Side-chain changes in a minibinder designed against KaiB

The site considered here on KaiB, a circadian clock protein from Actinomycetes, posed a mixed chemical problem. It presented a beta strand with backbone groups available for hydrogen bonding, several small and medium aliphatic side chains, and arginines that combine a long hydrocarbon stem with a charged tip. Variants of a 63-residue minibinder were ranked against this surface, each in comparison with the best design so far. However plausible they seem, all structures and binding effects described here were computed, and none was measured.

Target sequence: MTDYAFRLFVAGQSERSSAAESNLRALAETRLPGGYEMEVVDVVDRPGLAEEQRILATPTVVRLRPLPQLRVVGDLSDPPRVANALDLPGESQEFREEKEAGGA

Starting binder sequence: RERILSALYRDLRSLYRDYRDNGYTNRLRRRIEEIERKHSRDFDVKIGIVGGIMYFRVIPRPN

Structure prediction before any mutation:
Amino acid sequence: MTDYAFRLFVAGQSERSSAAESNLRALAETRLPGGYEMEVVDVVDRPGLAEEQRILATPTVVRLRPLPQLRVVGDLSDPPRVANALDLPGESQEFREEKEAGGA
Amino acid sequence: RERILSALYRDLRSLYRDYRDNGYTNRLRRRIEEIERKHSRDFDVKIGIVGGIMYFRVIPRPN
């Protein structure tokens, strides 16, 4: 059984931080019905860990497993794009299929 | 190793700020390629930018 594990770095108890956590959790629930692990790290509370992990900005998601690690920096509000960037299984076809209505 | 890794992440941070401030431009695309090439002796680096997010993978090379 292959485990997926993520660490989400956020900055402070803001709506942006809450949204990032909610978005990642919803995506993981949808794409990883077999299970996953997730840790949320607030860089305000743990600046040493953020420095050691070389976090570029918040929010950042680190896919700790499977290896190799993948990192995604930026707005996590587009589930298909985030899933593709994290190489998640499931409905991982071209994200453009969900964009065909708008074209942009 | 620590100096080399710090240099890579300095470049990655600069790249992300450029993307955040200026969007995805031809210059940014060239910077991605330059960074991947610049650090290729020490790391297998892959950088992508899709839909407002930047993702990357860094794997140290054995030699």

In the starting model, the binder's second strand paired with the target strand, with backbone hydrogen bonds from binder M54 to target V73 and from binder F56 to target R71. The binder's first helix lay over the target loop running from R54 to A57.

Trial 1 combined Y9L and G52I. Binder Y9, in the first helix, had rested against target R54 and L56, while the loop residue G52 had only grazed target V73, G74 and D75. Predicted recognition of the target was poorer than in the starting design. The variant could not be placed reliably, so its contacts were unknown. Loss of the aromatic ring or crowding in the loop could each have been responsible.

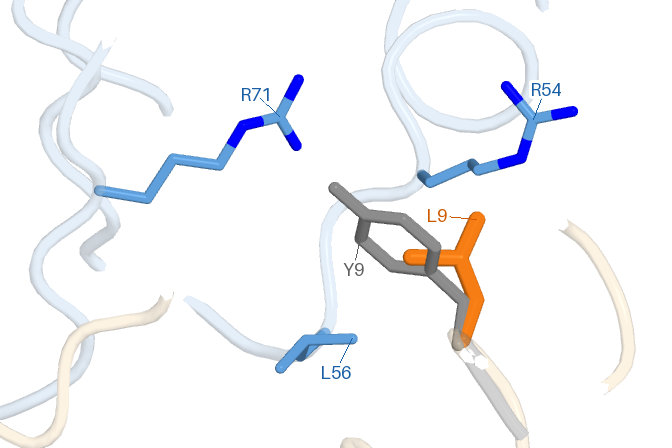
Y9L overlaid on the earlier design's pose near target R54, L56 and R71, with the old side chain gray, the new one orange and target residues blue. In every panel, a dashed line is a polar contact in that particular model; the text goes by what most predictions agree on, which may be fewer bonds.

Trial 2 made the single change L5H in the first helix, where the leucine had lain against target R54. Binding after L5H was predicted to be weaker. No dependable binding mode emerged, but a polar imidazole may have covered the arginine's hydrocarbon stem less well than leucine did.

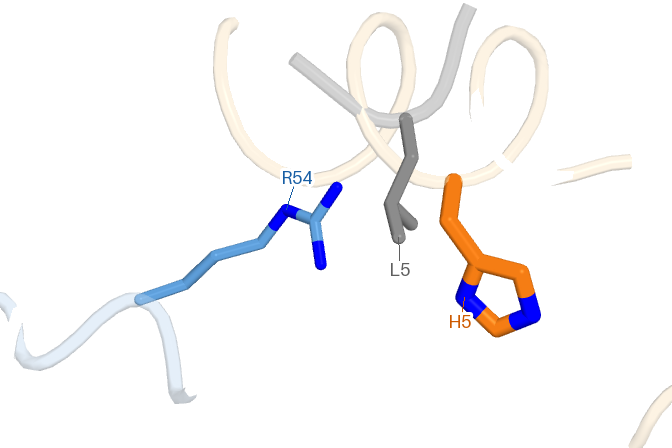
Binder change L5H beside target R54.

Trial 3 paired L5W with I53Y. Binder L5 had contacted target R54, and I53, in the second strand, had sat against target V72, G74 and V82. For this variant, modelled binding deteriorated. Its position on the target was uncertain. Both changes put large rings in place of aliphatic side chains, and either might have fitted poorly.

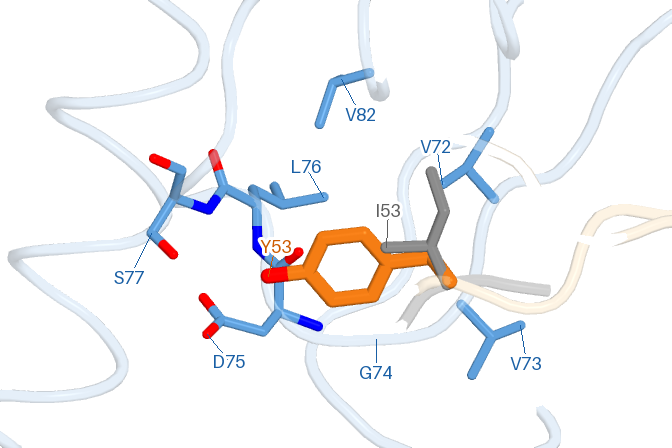
I53Y overlaid on the earlier design's pose, with target V72 through S77 and V82.

Trial 4 introduced M54L and Y55H in the second strand. Binder M54 had made a backbone hydrogen bond with target V73, and Y55 had leaned on target V72 and A85. The computed effect on binding was strongly favorable, and both changes were carried forward. The new residues kept the same partners, while binder R57 lost its contact with target P68. These contacts did not explain the gain, and this trial alone could not assign it to either change.

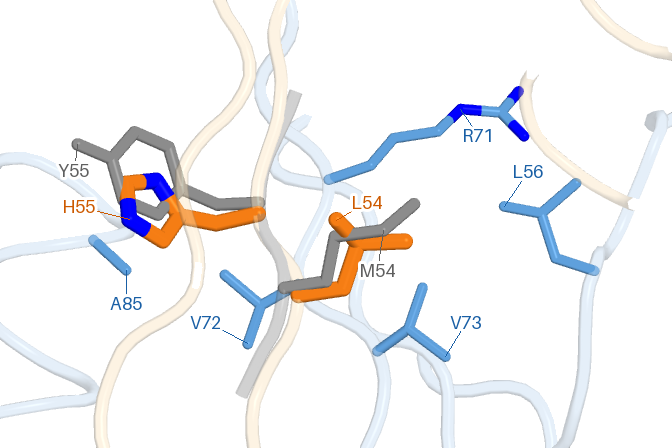
M54L and Y55H among target L56, R71, V72, V73 and A85.

Trial 5 tested L5K and L12M, replacing first-helix leucines that had touched target R54 and L56, respectively. The pair left the design a much weaker binder in the prediction, with no trustworthy placement. Lysine may have been repelled by the arginine, or methionine may have matched the target leucine less well.

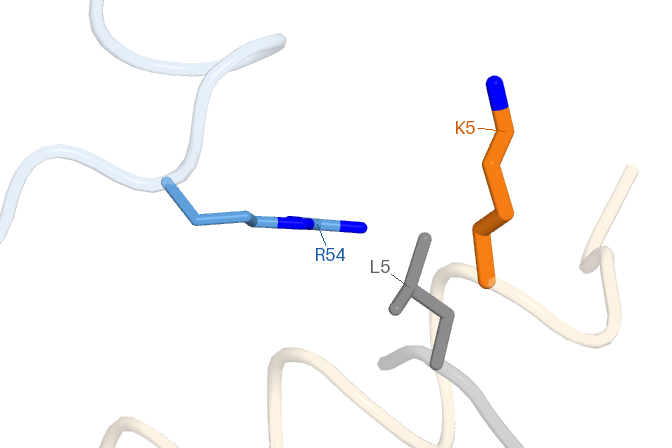
Binder change L5K beside target R54.

Trial 6 made F56Y in the second strand. The phenylalanine had lain against target L56 and R71 and shared a backbone hydrogen bond with the latter. As a variant of the best design so far, F56Y was expected to be a weaker binder. Tyrosine retained those interactions, and binder L54 gained packing against target V73, so the contacts offered no explanation. The added hydroxyl possibly lost water without finding a hydrogen-bond partner.

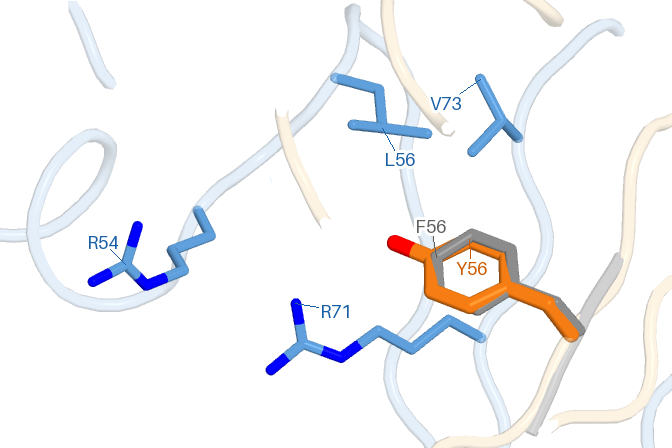
F56Y among target R54, L56, R71 and V73.

Trial 7 applied L54M, restoring the starting residue where leucine had bonded through its backbone to target V73. In this variant, predicted recognition was greatly improved over the best design so far, and the change was kept. The bond to V73 remained, and binder G52 gained a backbone hydrogen bond with target D75. Unbranched, flexible methionine may have let the strands settle so that their pairing extended into the loop. The design now differed from the start only by Y55H, which showed that histidine was favored in its own right.

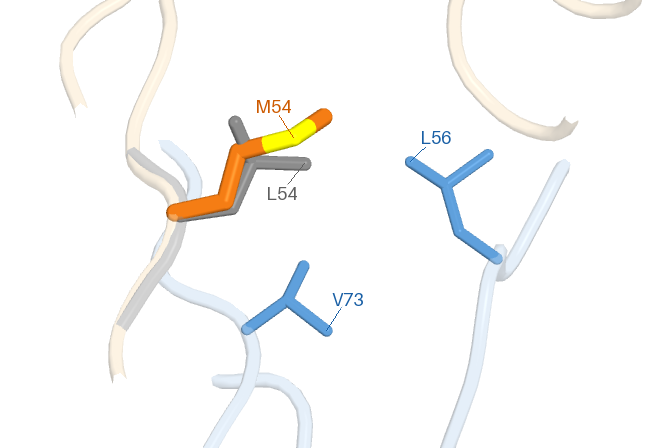
L54M near target L56 and V73.

Trial 8 put M54Y at the same position, whose backbone had been paired with target V73. Computed binding after M54Y was far weaker. Tyrosine kept that bond and added packing against V73, but binder G51 and G52 lost their hydrogen bonds to target R81 and D75, respectively, and binder I53 lost contact with target V72. The rigid ring seemed to gain a local contact by displacing the neighboring segment.

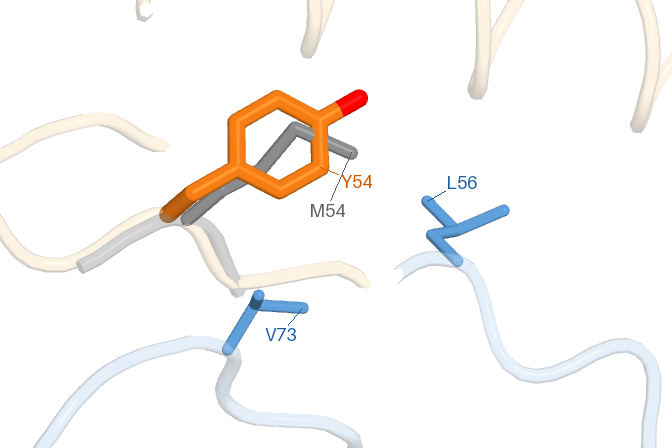
M54Y near target L56 and V73.

Trial 9 combined N26D and H55Y. Binder N26, in the second helix, had made no lasting target contact, whereas H55 had touched target V72 and A85. Predicted binding deteriorated sharply. Binder D26 made no steady contact either, Y55 kept the histidine's partners, and I53 gained a contact with target V82, but the loop hydrogen bonds to target R81 and D75 disappeared again. The larger ring at position 55 was the likelier cause, given the earlier preference for histidine, although N26D could not be excluded.

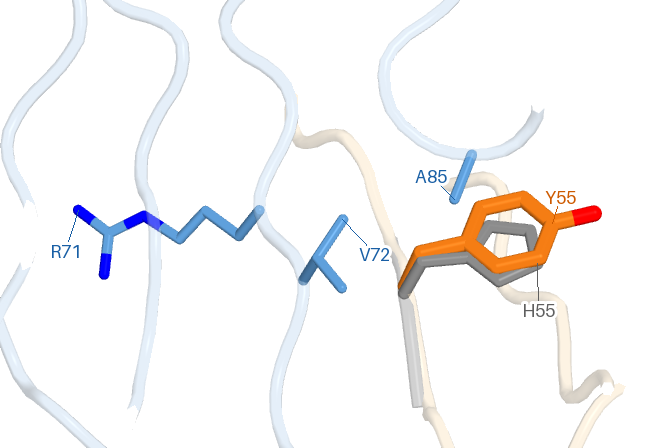
H55Y beside target R71, V72 and A85.

Trial 10 made L28V in the second helix and I49A in the first strand, where neither original residue had consistently touched the target. The modelled effect on binding was favorable, and both changes were carried forward. The smaller residues likewise formed no steady target contacts, and binder G51 lost its hydrogen bond to target R81. The interface therefore did not account for the gain, which may have come from altered packing within the binder.

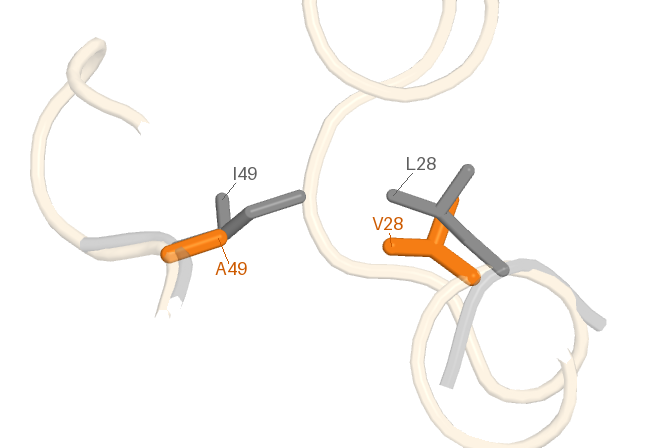
L28V and I49A in the binder, with no target residue close enough to be drawn.

Trial 11 introduced S6D and R20I in the first helix. Binder S6 had been hydrogen-bonded to target R54, and R20 had lacked a regular partner on the target. The changes left the design an equally good binder by prediction and were not retained. D6 formed a salt bridge with target R54, while I20 remained unengaged. The charge pair perhaps added little because it replaced an existing polar interaction and had to compete with water.

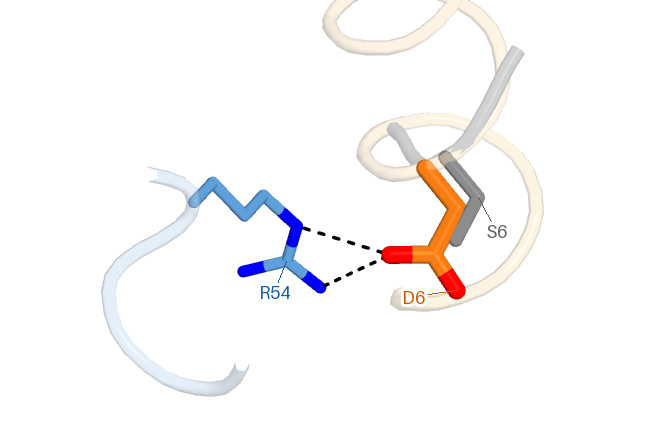
Binder change S6D beside target R54.

Trial 12 paired L5W with Y16Q, both in the first helix. L5 had rested on target R54, and Y16 had covered target A57 and V73. Relative to the best design so far, this variant was predicted to be a much weaker binder. No reliable complex was obtained. Glutamine probably could not replace the ring's nonpolar surface, but tryptophan at position 5 had also featured in an earlier unfavorable pair, so the cause remained unresolved.

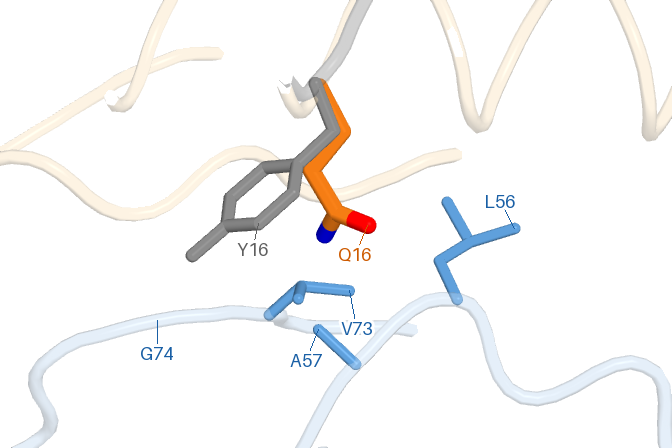
Y16Q overlaid on the earlier design's pose near target L56, A57, V73 and G74.

Trial 13 tested L12P and R13M at adjacent first-helix positions that had both contacted target L56. Modelled recognition was far poorer than in the best design so far, and the variant had no well-defined placement. Proline lacks the amide hydrogen needed within a helix and may have distorted this one, though its effect could not be separated from that of R13M.

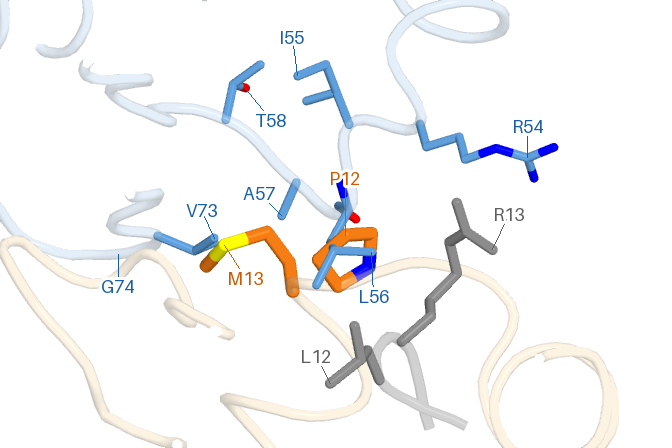
L12P and R13M overlaid on the earlier design's pose, with target R54 through T58, V73 and G74.

Trial 14 made I53A and F56L in the second strand. I53 had touched target V72, G74, D75 and R81, and F56 had spanned target L56 and R71. Binding after these changes was predicted to be far weaker. A53 only brushed the target, and the new leucine kept its packing and backbone bond with target R71 but no longer reached target L56. Reduced nonpolar burial at one or both positions was the likely reason.

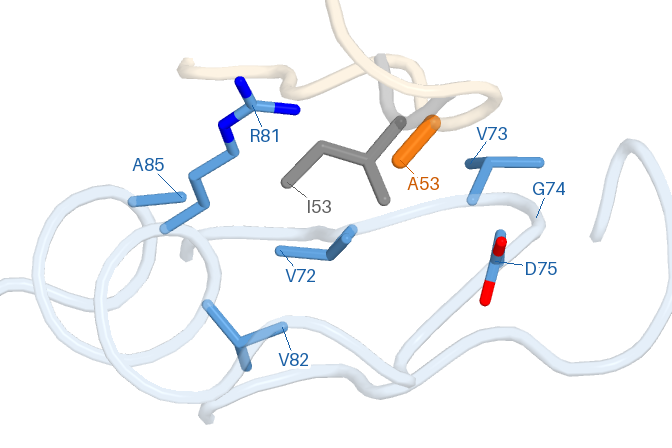
I53A among target V72 through D75, R81, V82 and A85.

Trial 15 made V50S in the first strand, where valine had lain against target R81. Computed binding persisted essentially unchanged, and valine was retained. Serine formed a hydrogen bond with the same arginine, suggesting that a polar interaction could stand in for nonpolar packing here.

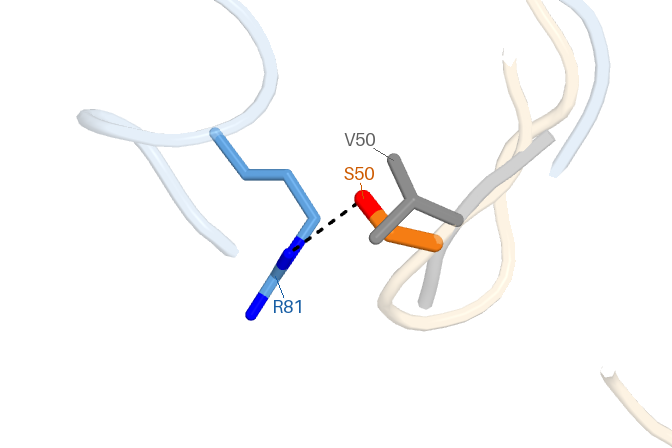
Binder change V50S beside target R81.

Trial 16 combined R13G in the first helix with R57H in the second strand. These arginines had contacted target L56 and L70, respectively. The predicted effect on binding was strongly detrimental. H57 still met target L70, but G13 scarcely reached target L56. Glycine could have cost both packing and helix stability, although a contribution from R57H remained possible.

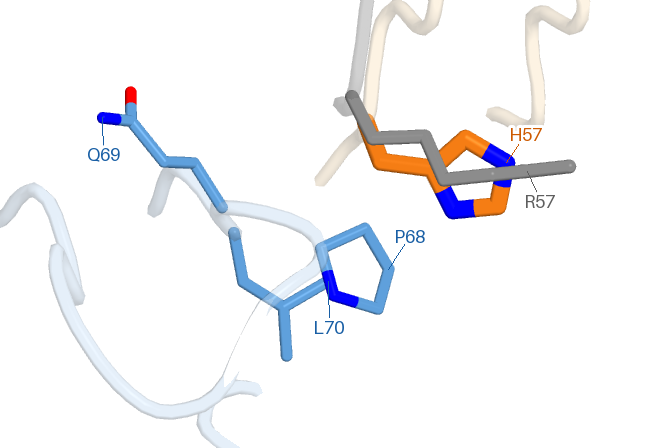
R57H beside target P68, Q69 and L70.

The highest-ranked design was that of trial 10, which carried L28V, I49A and Y55H relative to the start. It was predicted to bind far better than the starting design, and its interface was modelled with confidence.

Final binder sequence: RERILSALYRDLRSLYRDYRDNGYTNRVRRRIEEIERKHSRDFDVKIGAVGGIMHFRVIPRPN

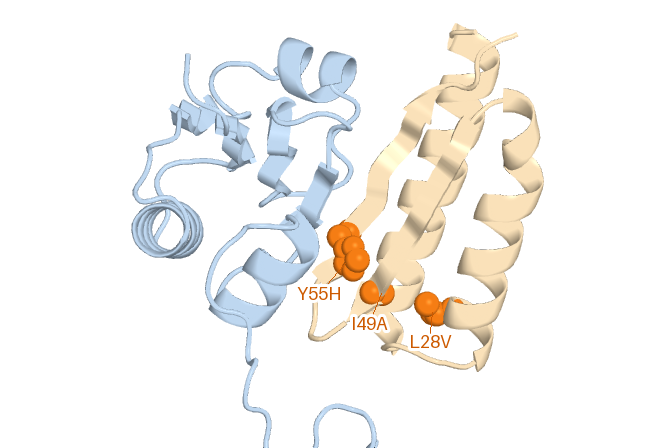
The final complex, with the target pale blue, the binder pale orange and side chains that differ from the start shown as orange spheres.

Overall, the predictions favored a binder that extended the target's sheet, with backbone bonds from binder G52, M54 and F56 to target D75, V73 and R71. Along that strand, they preferred methionine to leucine or tyrosine at position 54, histidine to tyrosine at 55, and phenylalanine to tyrosine at 56. Binder I53 supplied aliphatic bulk, while R57 and I59 covered target L70 and P68. On the first helix, the favored arrangement surrounded target R54 with acidic E2, polar S6 and the nonpolar surfaces of L5 and Y9, set L12 and R13 against target L56, and laid the ring of Y16 over target A57 and V73.

The models tolerated aspartate at binder position 6 and serine at 50, both facing target arginines, and favored smaller residues at 28 and 49 when introduced together. They disfavored every variant that replaced binder L5. With less certainty, because the changes came in pairs, they also argued against proline or glycine in the contacting helix, loss of the rings at 9 and 16, added bulk at 52 or 53, and smaller side chains at 53 and 56.